# Substitutions in a nanobody against an ANR family transcriptional regulator

Target, the ANR family transcriptional regulator from Haemophilus parahaemolyticus (possibly one domain of it): MQPLKNFTTLLESPEAYNARVRAVHLEKMAAREEKDKPRRHKLYTEAAELWEKAKALKQCADLMAYCERRKAYCLSTAALASK

Starting nanobody, numbered sequentially along the chain: QVQLVESGGGLVQAGGSLRLSCAVSGRTVDDDPYGWFRQAPGKEREFVAGIDVDDFFTYVADSAKGRFTISRDNAKNSVYLQMDSLKPEDTALYYCAAADVTKVNGGFRESDFAYWGQGTQVTVSS

Predicted structure:
Amino acid sequence: MQPLKNFTTLLESPEAYNARVRAVHLEKMAAREEKDKPRRHKLYTEAAELWEKAKALKQCADLMAYCERRKAYCLSTAALASK
Amino acid sequence: QVQLVESGGGLVQAGGSLRLSCAVSGRTVDDDPYGWFRQAPGKEREFVAGIDVDDFFTYVADSAKGRFTISRDNAKNSVYLQMDSLKPEDTALYYCAAADVTKVNGGFRESDFAYWGQGTQVTVSS
């Protein structure tokens, strides 16, 4: 069995990949949380923290800008959930 | 129970196009990374294209860059491989595979793919 060489070397360190994948997972959980607004707020806030972690890890400029946009989305959406 | 069923393979002339489909049951296609792999006679199975849980991140092997595109359709719970500008060397059995997002570690590796389809044959004539 062969590892996915092109996949693992393209854009991200392993730690940045893990942070980003977890952030997306939390965003999807938050988007599905329709009833528990405090939980929805918490999930988006945690996703934003993971996006910041992914950005802070050494990555290319395009990916850093993408992480900034996703963090901002999560924070603004968390603020709306608290209303 | 997770099932992956590929379709859309067949015989096509060089320069032609095919779209492969992977119908997924037992899991929600939006929740996991998916990949397409292929195996030509006498060769090792190789990665072709992948899509992780974030649709912004798609990956295509160098041999297929600019020609193949992976996508997912959450409404049909399906993954697609659009293959354009096909060449005879693209002839292979094509497999759809799913990874468990909770078990990936540090990358998108073939060993992370826990579920596999039976494959669909693509044959490109010169």
């Amino acid at each position: 069995m062969q590892p996915l060489k092109n996949f693992t070397t393209l854009l991200e360190s392993p730690e940045a990949y893990n942070a980003r994948v977890r952030a997306v997972h939390l965003e999807k959980m938050a988007a599905r949380e329709e009833k528990d607004k405090p939980r929805r707020h918490k999930l988006y806030t945690e996703a934003a923290e993971l996006w910041e972690k992914a950005k802070a890890l050494k990555q290319c400029a395009d990916l850093m800008a993408y992480c900034e946009r996703r963090k901002a989305y999560c924070l603004s959406t968390a603020a709306l959930a608290s209303k | 129970q997770v099932q992956l069923v590929e379709s859309g393979g067949g015989l096509v002339q060089a320069g032609g196009s095919l779209r492969l489909s992977c119908a997924v049951s037992g899991r929600t296609v939006d929740d996991d990374p998916y990949g397409w792999f292929r195996q030509a006679p006498g060769k090792e199975r190789e990665f072709v294209a992948g899509i992780d849980v974030d649709d912004f991140f798609t990956y295509v092997a160098d041999s297929a860059k600019g020609r193949f595109t992976i996508s997912r359709d959450n409404a049909k719970n399906s993954v697609y491989l659009q293959m354009d500008s096909l060449k005879p060397e693209d002839t292979a059995l094509y497999y759809c595979a799913a990874a468990d997002v909770t078990k990936v570690n540090g990358g998108f590796r073939e060993s992370d793919f826990a579920y596999w389809g039976q494959g669909t044959q693509v044959t490109v004539s010169s």

Every structure and outcome here is a computed prediction, with no experimental measurement behind it.

1. When you put F56→I into the binder, predicted affinity stays about level with the reference, the best design so far, which for now is the starting nanobody. In CDR2, isoleucine rests against target Y66 as phenylalanine does, and binder Y59 gains a hydrogen bond to target R20. A hydrophobic side chain without a ring apparently suffices here. The reference keeps F56.

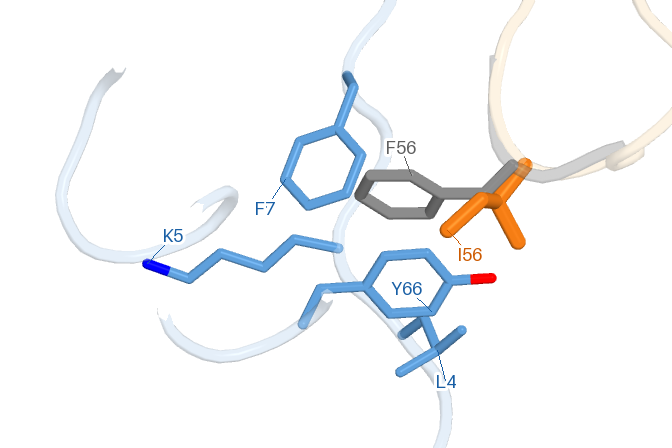
F56→I near target L4, K5, F7 and Y66, with the old binder overlaid on the new pose, the old side chain gray, the new one orange and target residues blue. Throughout, dashed lines are the polar contacts of just the one model drawn; the discussion ignores those that don't recur across predictions.

2. Binding-wise, the V101→I/E110→S mutant is predicted to be impaired. In the reference's CDR3, V101 only grazes target V21, and E110 has no lasting contact with the target. The mutant cannot be placed reliably, so contacts do not explain the decline, and neither substitution can be singled out. Both are dropped.

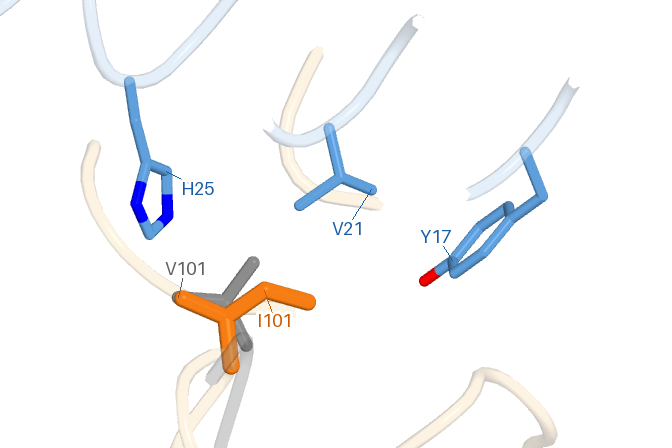
V101→I near target Y17, V21 and H25.

3. Should F57→Q/V104→W be made, recognition of the target is expected to deteriorate. Binder F57 in CDR2 nestles among target L11, R20, L63 and Y66, while V104 in CDR3 leans on target Y17. The mutant's placement is uncertain. Polar glutamine may fill the phenylalanine's site poorly, or tryptophan may be too bulky to replace valine. The reference stands.

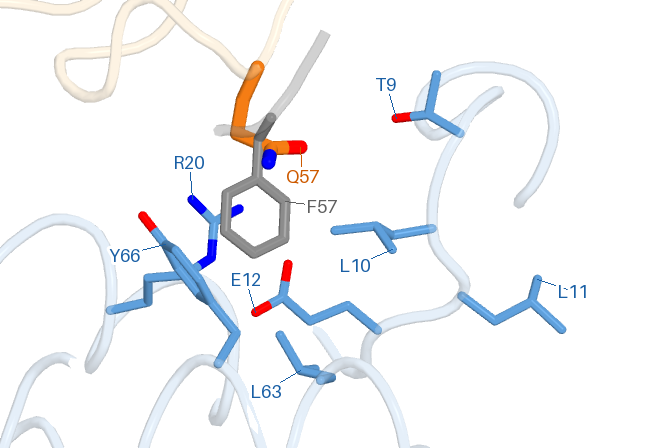
F57→Q with target residues including L11, R20, L63 and Y66.

4. The binder with D52→S is predicted to be comparable to the reference. This CDR2 aspartate forms a salt bridge with target R20, whereas serine only brushes target Y17, R20 and V21. The binder repositions, its Y59 hydrogen-bonding to target E12 and R20 and its K65 meeting target T8. These gains may offset the lost charge pair. D52 stays.

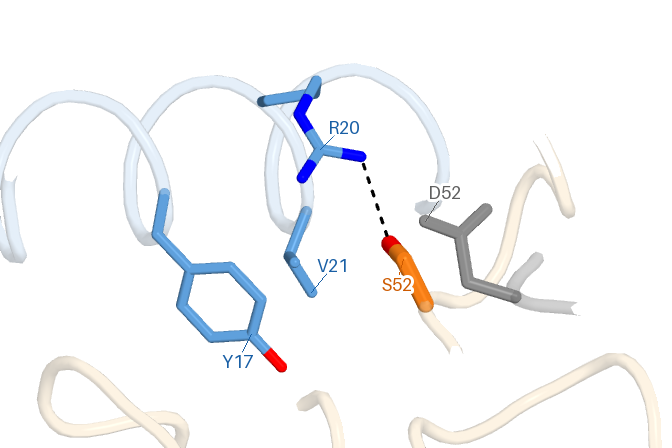
D52→S beside target Y17, R20 and V21.

5. The G107→R mutant looks, as modelled, like a better binder than the reference. Glycine in CDR3 makes only glancing contact with target T8 and Y17. Arginine, long and rich in hydrogen-bond donors, bonds to the backbone of target E12, and the binder shifts. Either the bond or the new placement could account for the gain. This mutant becomes the reference.

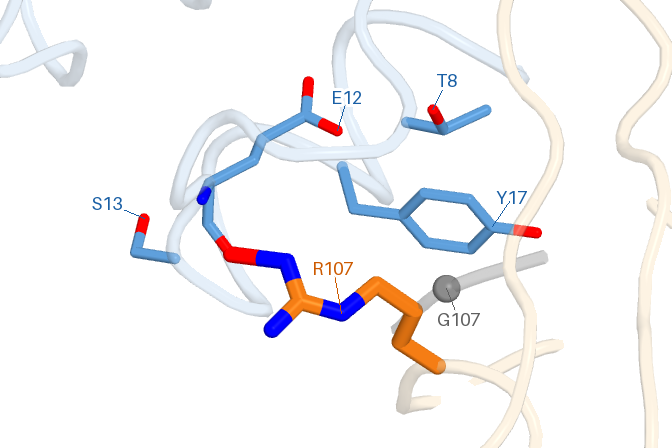
G107→R near target T8, E12, S13 and Y17.

6. Computed against the reference, P33→E/F56→L comes out positive for binding. In CDR1, proline hardly reaches target Y17, but glutamate hydrogen-bonds to it, a natural pairing of carboxylate and tyrosine. Binder F56 touches target L4 and shares a backbone hydrogen bond with target F7; leucine instead lies against target P3 and Y66. Binder T102 gains a backbone hydrogen bond to target R22, while binder R107 loses its bond to target E12. This mutant alone cannot divide the credit, and both substitutions carry forward.

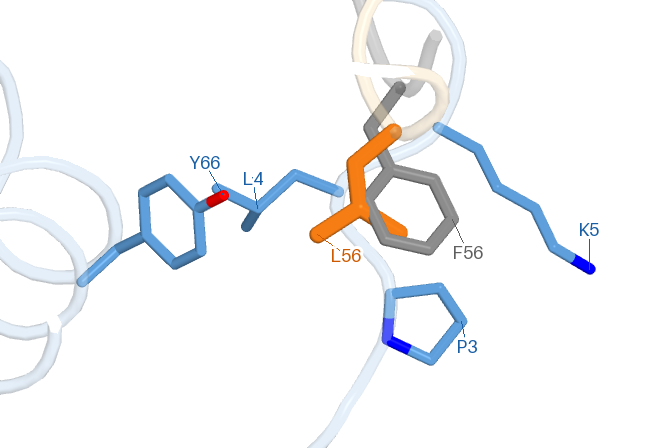
F56→L near target P3, L4, K5 and Y66.

7. When you put V53→S into the binder, predicted affinity falls. This CDR2 valine covers target V21 and V24, a hydrophobic patch on a helix. Serine keeps the backbone hydrogen bond to target K28 but gives up the patch, probably because it is too small and polar. Binder D52 also leaves target V21, and a new contact between binder V104 and target Y17 does not compensate. V53 stays.

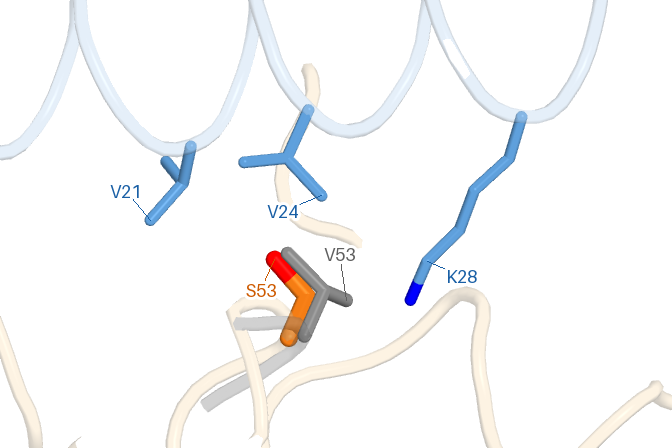
V53→S beside target V21, V24 and K28.

8. Binding-wise, the F57→E/G106→W mutant is modelled as impaired. Binder F57 contacts target F7, R20, L63 and Y66, of which glutamate retains only F7. In CDR3, tryptophan trades glycine's backbone hydrogen bond to target N18 for contact with target E12, S13, P14 and Y17. Binder R107 gains a salt bridge with target E12 but nears the similarly charged target R20. Losing the phenylalanine ring is a plausible cost, though it is not isolated. Neither substitution is kept.

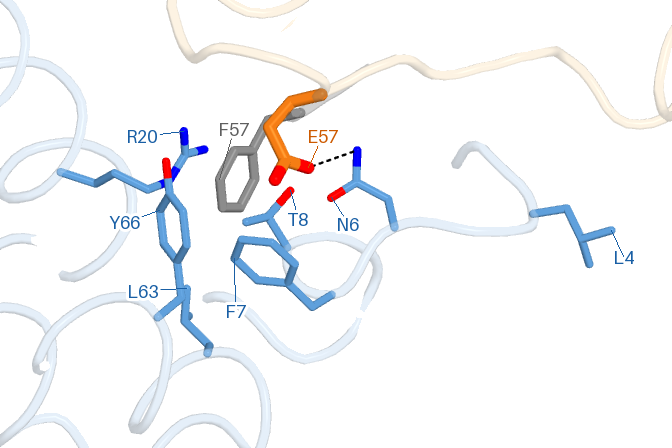
F57→E with target residues including F7, R20, L63 and Y66.

9. Should T102→G be made, recognition of the target is expected to improve. The CDR3 threonine sits against target H25, its backbone bonded to target R22; glycine's backbone bonds to target Y17 instead. The binder moves, and its L56 meets target L4 and N6 and pairs backbones with target F7. Binder D52 loses packing against target Y17 and V21, as does binder D54 against target Y66. Glycine's small size and flexibility may permit this better seating. The mutant becomes the reference.

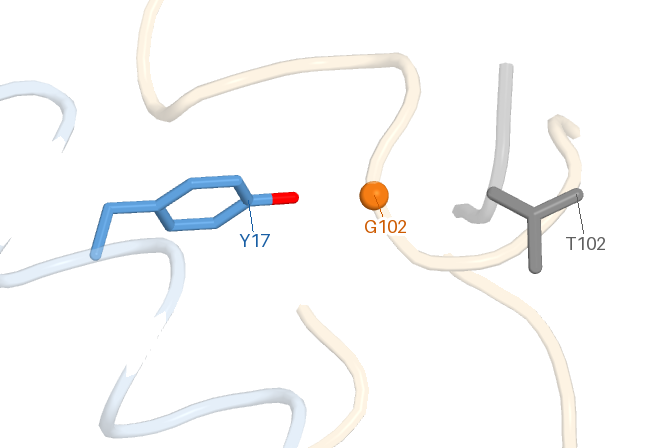
T102→G beside target Y17, with the old binder overlaid on the new pose.

10. Computed against the reference, E33→P comes out negative for binding. Restoring proline removes the hydrogen bond to target Y17, although binder D52 picks one up. Backbone bonds from binder L56 and T58 to target F7 and T9, respectively, disappear, and binder R72 approaches the like-charged target K28. This single reversion suggests that glutamate contributes in its own right, and E33 stays.

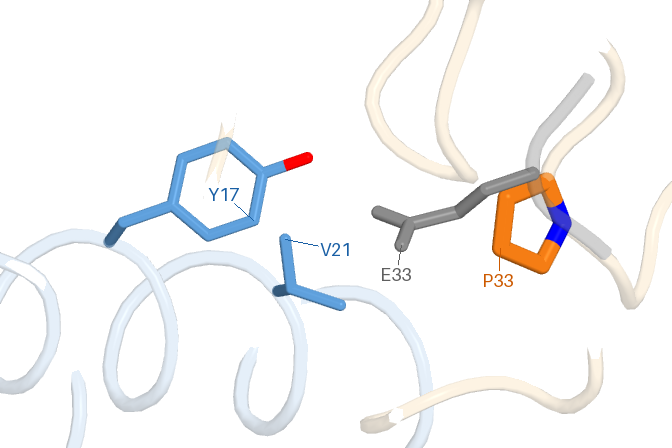
E33→P near target Y17 and V21.

11. When you put G102→R into the binder, predicted affinity drops. Arginine abandons the backbone bond to target Y17 and engages target R22 and H25, as threonine does. Binder D52 and V101 gain contacts along that helix, but binder L56 and T58 lose their backbone pairing with target F7. Extra helix contact seems a poor trade for the target's N-terminal loop. The reference keeps G102.

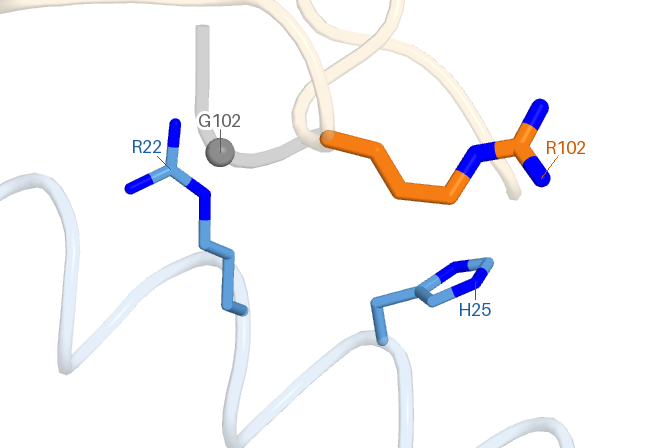
G102→R near target R22 and H25, with the old binder overlaid on the new pose.

12. Binding-wise, the V53→T/L56→F mutant is predicted to be severely impaired. Threonine preserves valine's contacts and adds a hydrogen bond to target K28. Phenylalanine still touches target Y66 but exchanges target L4, N6 and the F7 backbone bond for target M1, Q2 and P3. Binder T58, Y59 and V60 all lose contacts with target T9. Disturbed loop pairing may explain the fall, but neither substitution is tested alone here. Both are discarded.

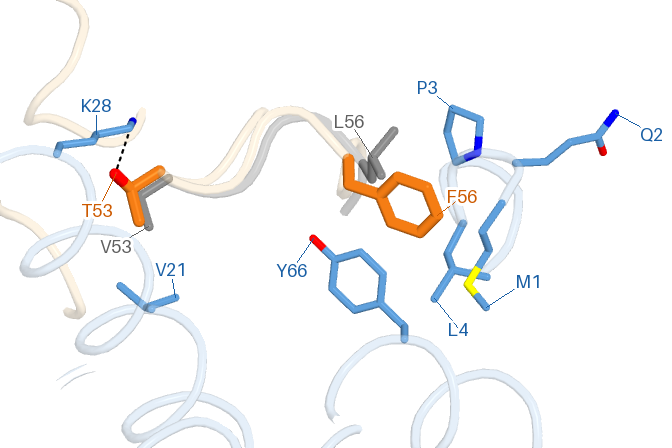
V53→T/L56→F with target M1, Q2, P3, L4, V21, K28 and Y66.

13. Should D31→E be made, recognition of the target is expected to continue much as before. The CDR1 aspartate forms a salt bridge with target R32, which the longer glutamate only skims. Binder D30 loses its salt bridge to target K28, while binder E33 settles against target Y17. Keeping a negative charge near this basic patch may matter more than exact pairing. The reference is unchanged.

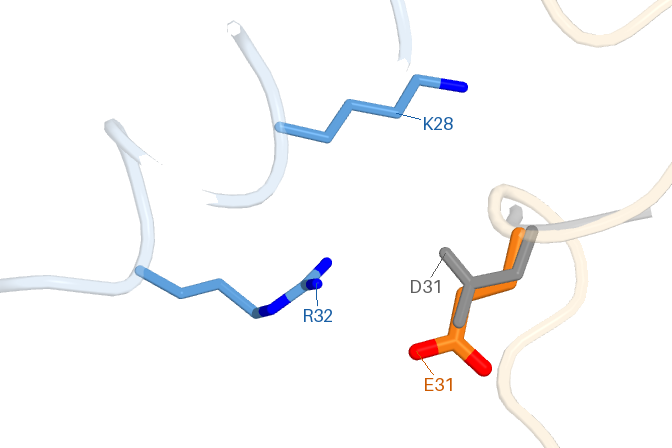
D31→E near target K28 and R32.

14. The binder with G102→I is predicted to be weaker than the reference. Isoleucine also swaps the bond to target Y17 for contacts with target R22 and H25, and backbone bonds from binder L56 to target F7 and binder T58 to target T9 are lost. Polar, charged and hydrophobic side chains all trail glycine here, suggesting that bulk or reduced backbone freedom is the problem. G102 stays.

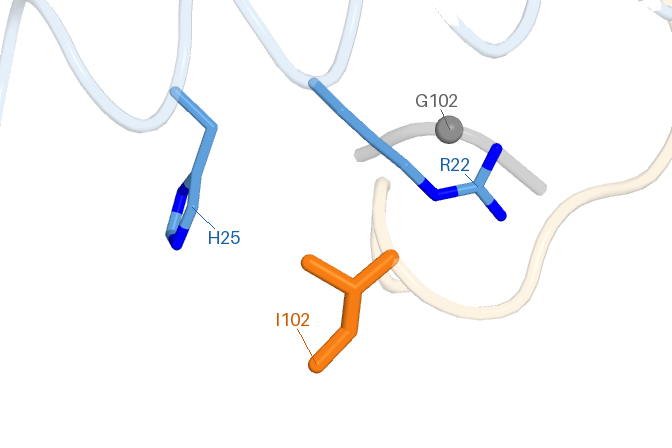
G102→I near target R22 and H25, with the old binder overlaid on the new pose.

15. The N105→W mutant looks, as modelled, like a far worse binder than the reference. Like the CDR3 asparagine, tryptophan lies against target Y17 and bonds to it through the backbone, and it also reaches target P14. However, binder T58 loses its backbone bonds to target F7 and T9, and binder Y59 leaves target T9. The large ring may disturb how CDR2 sits. N105 is retained.

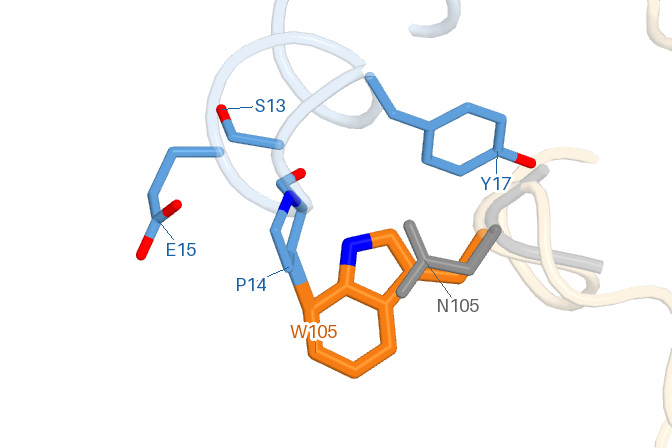
N105→W near target S13, P14, E15 and Y17.

16. Computed against the reference, D31→N comes out strongly negative for binding. The neutral amide reduces the salt bridge with target R32 to a hydrogen bond. Binder D30 loses its salt bridge to target K28, binder L56 leaves target N6, and binder T58 unpairs from target F7. Since glutamate is tolerated despite losing the same salt bridges, negative charge is the likelier requirement. D31 stays.

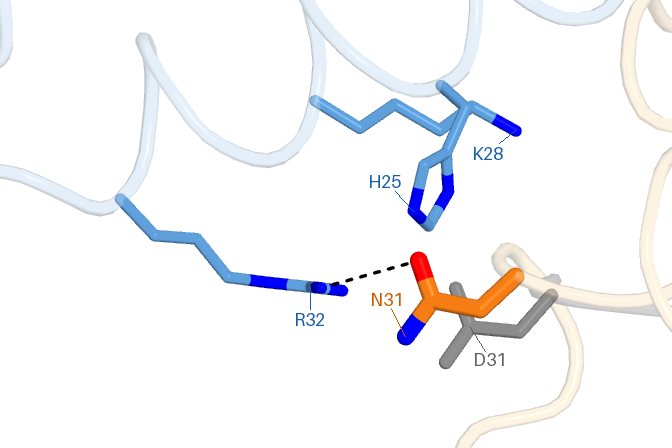
D31→N near target H25, K28 and R32.

17. When you put G106→R into the binder, predicted affinity falls sharply. This CDR3 glycine scarcely meets target L11 and Y17, whereas arginine presses against Y17. Yet binder L56 loses target N6, and binder T58 loses its backbone bonds to target F7 and T9. Added bulk in CDR3 again appears to cost contacts in CDR2. The reference keeps G106.

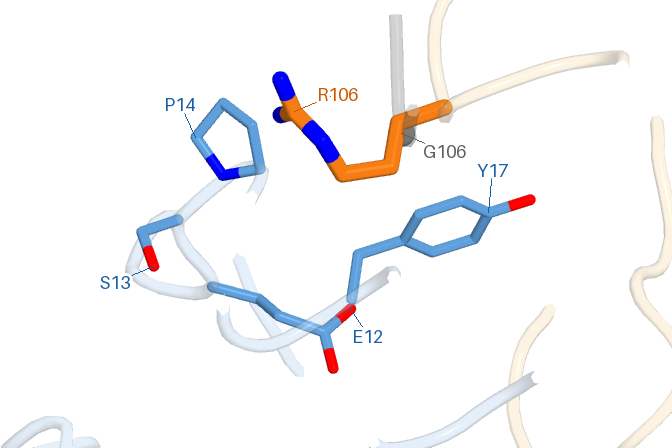
G106→R near target E12, S13, P14 and Y17.

18. The binder with T58→D is expected to be weaker than the reference. This CDR2 threonine pairs its backbone with target F7 and T9, while aspartate only brushes F7. The binder shifts: its L56 also unpairs from target F7 and its F57 leaves target Y66, despite new helix contacts elsewhere. Beta-branched threonine favors an extended backbone, which may explain why this side chain matters for main-chain bonds. T58 stays.

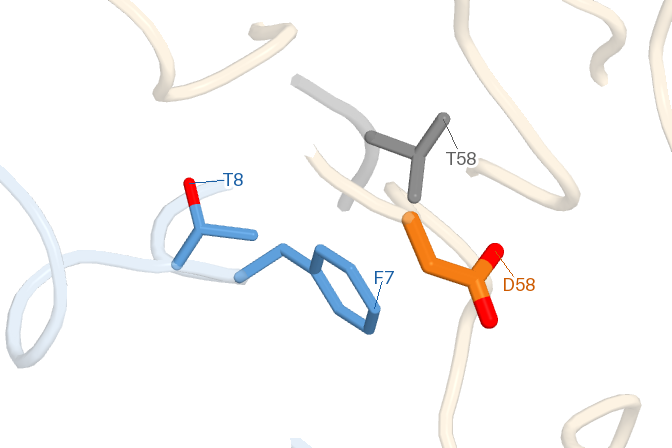
T58→D beside target F7 and T8.

The best design overall carries P33→E/F56→L/T102→G/G107→R: QVQLVESGGGLVQAGGSLRLSCAVSGRTVDDDEYGWFRQAPGKEREFVAGIDVDDLFTYVADSAKGRFTISRDNAKNSVYLQMDSLKPEDTALYYCAAADVGKVNGRFRESDFAYWGQGTQVTVSS

It is predicted to bind far better than the starting nanobody, with moderate confidence in the modelled interface.

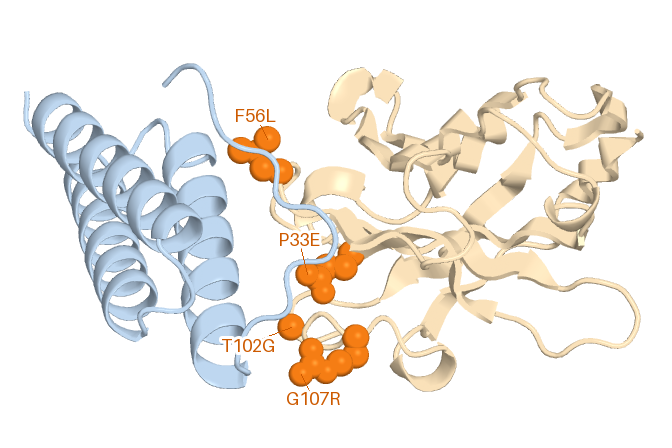
The whole final complex, with the target pale blue, the binder pale orange and the side chains that differ from the start as orange spheres.

Against this target, the predictions favor a binder whose CDR2 runs along the N-terminal loop. Binder L56, T58 and framework V60 supply backbone hydrogen bonds to target F7 or T9, and binder Y59 rests on T9. On the helices, they favor hydrophobic valine at binder position 53 over target V21 and V24, and probably phenylalanine at 57 against target L63 and Y66, although F57 is only replaced alongside other substitutions.

They also favor acidic side chains facing the target's basic ones: binder D30 and D31 near target K28 and R32, and binder D54 by target R20 and R70. Position 31 accepts either acid, while the charge at 52 appears dispensable. Target Y17 is best served by glutamate at binder position 33 and the backbones of binder G102 and N105. Arginine at 107 helps when introduced, though its hydrogen bond does not persist.

The predictions disfavor neutralizing binder position 31, serine at 53, aspartate at 58, replacing glycine at 102, and bulky residues at 105 or 106. Once CDR2 is paired with the target's loop, mutants that gain local contacts while loosening that pairing consistently fare worse in the models.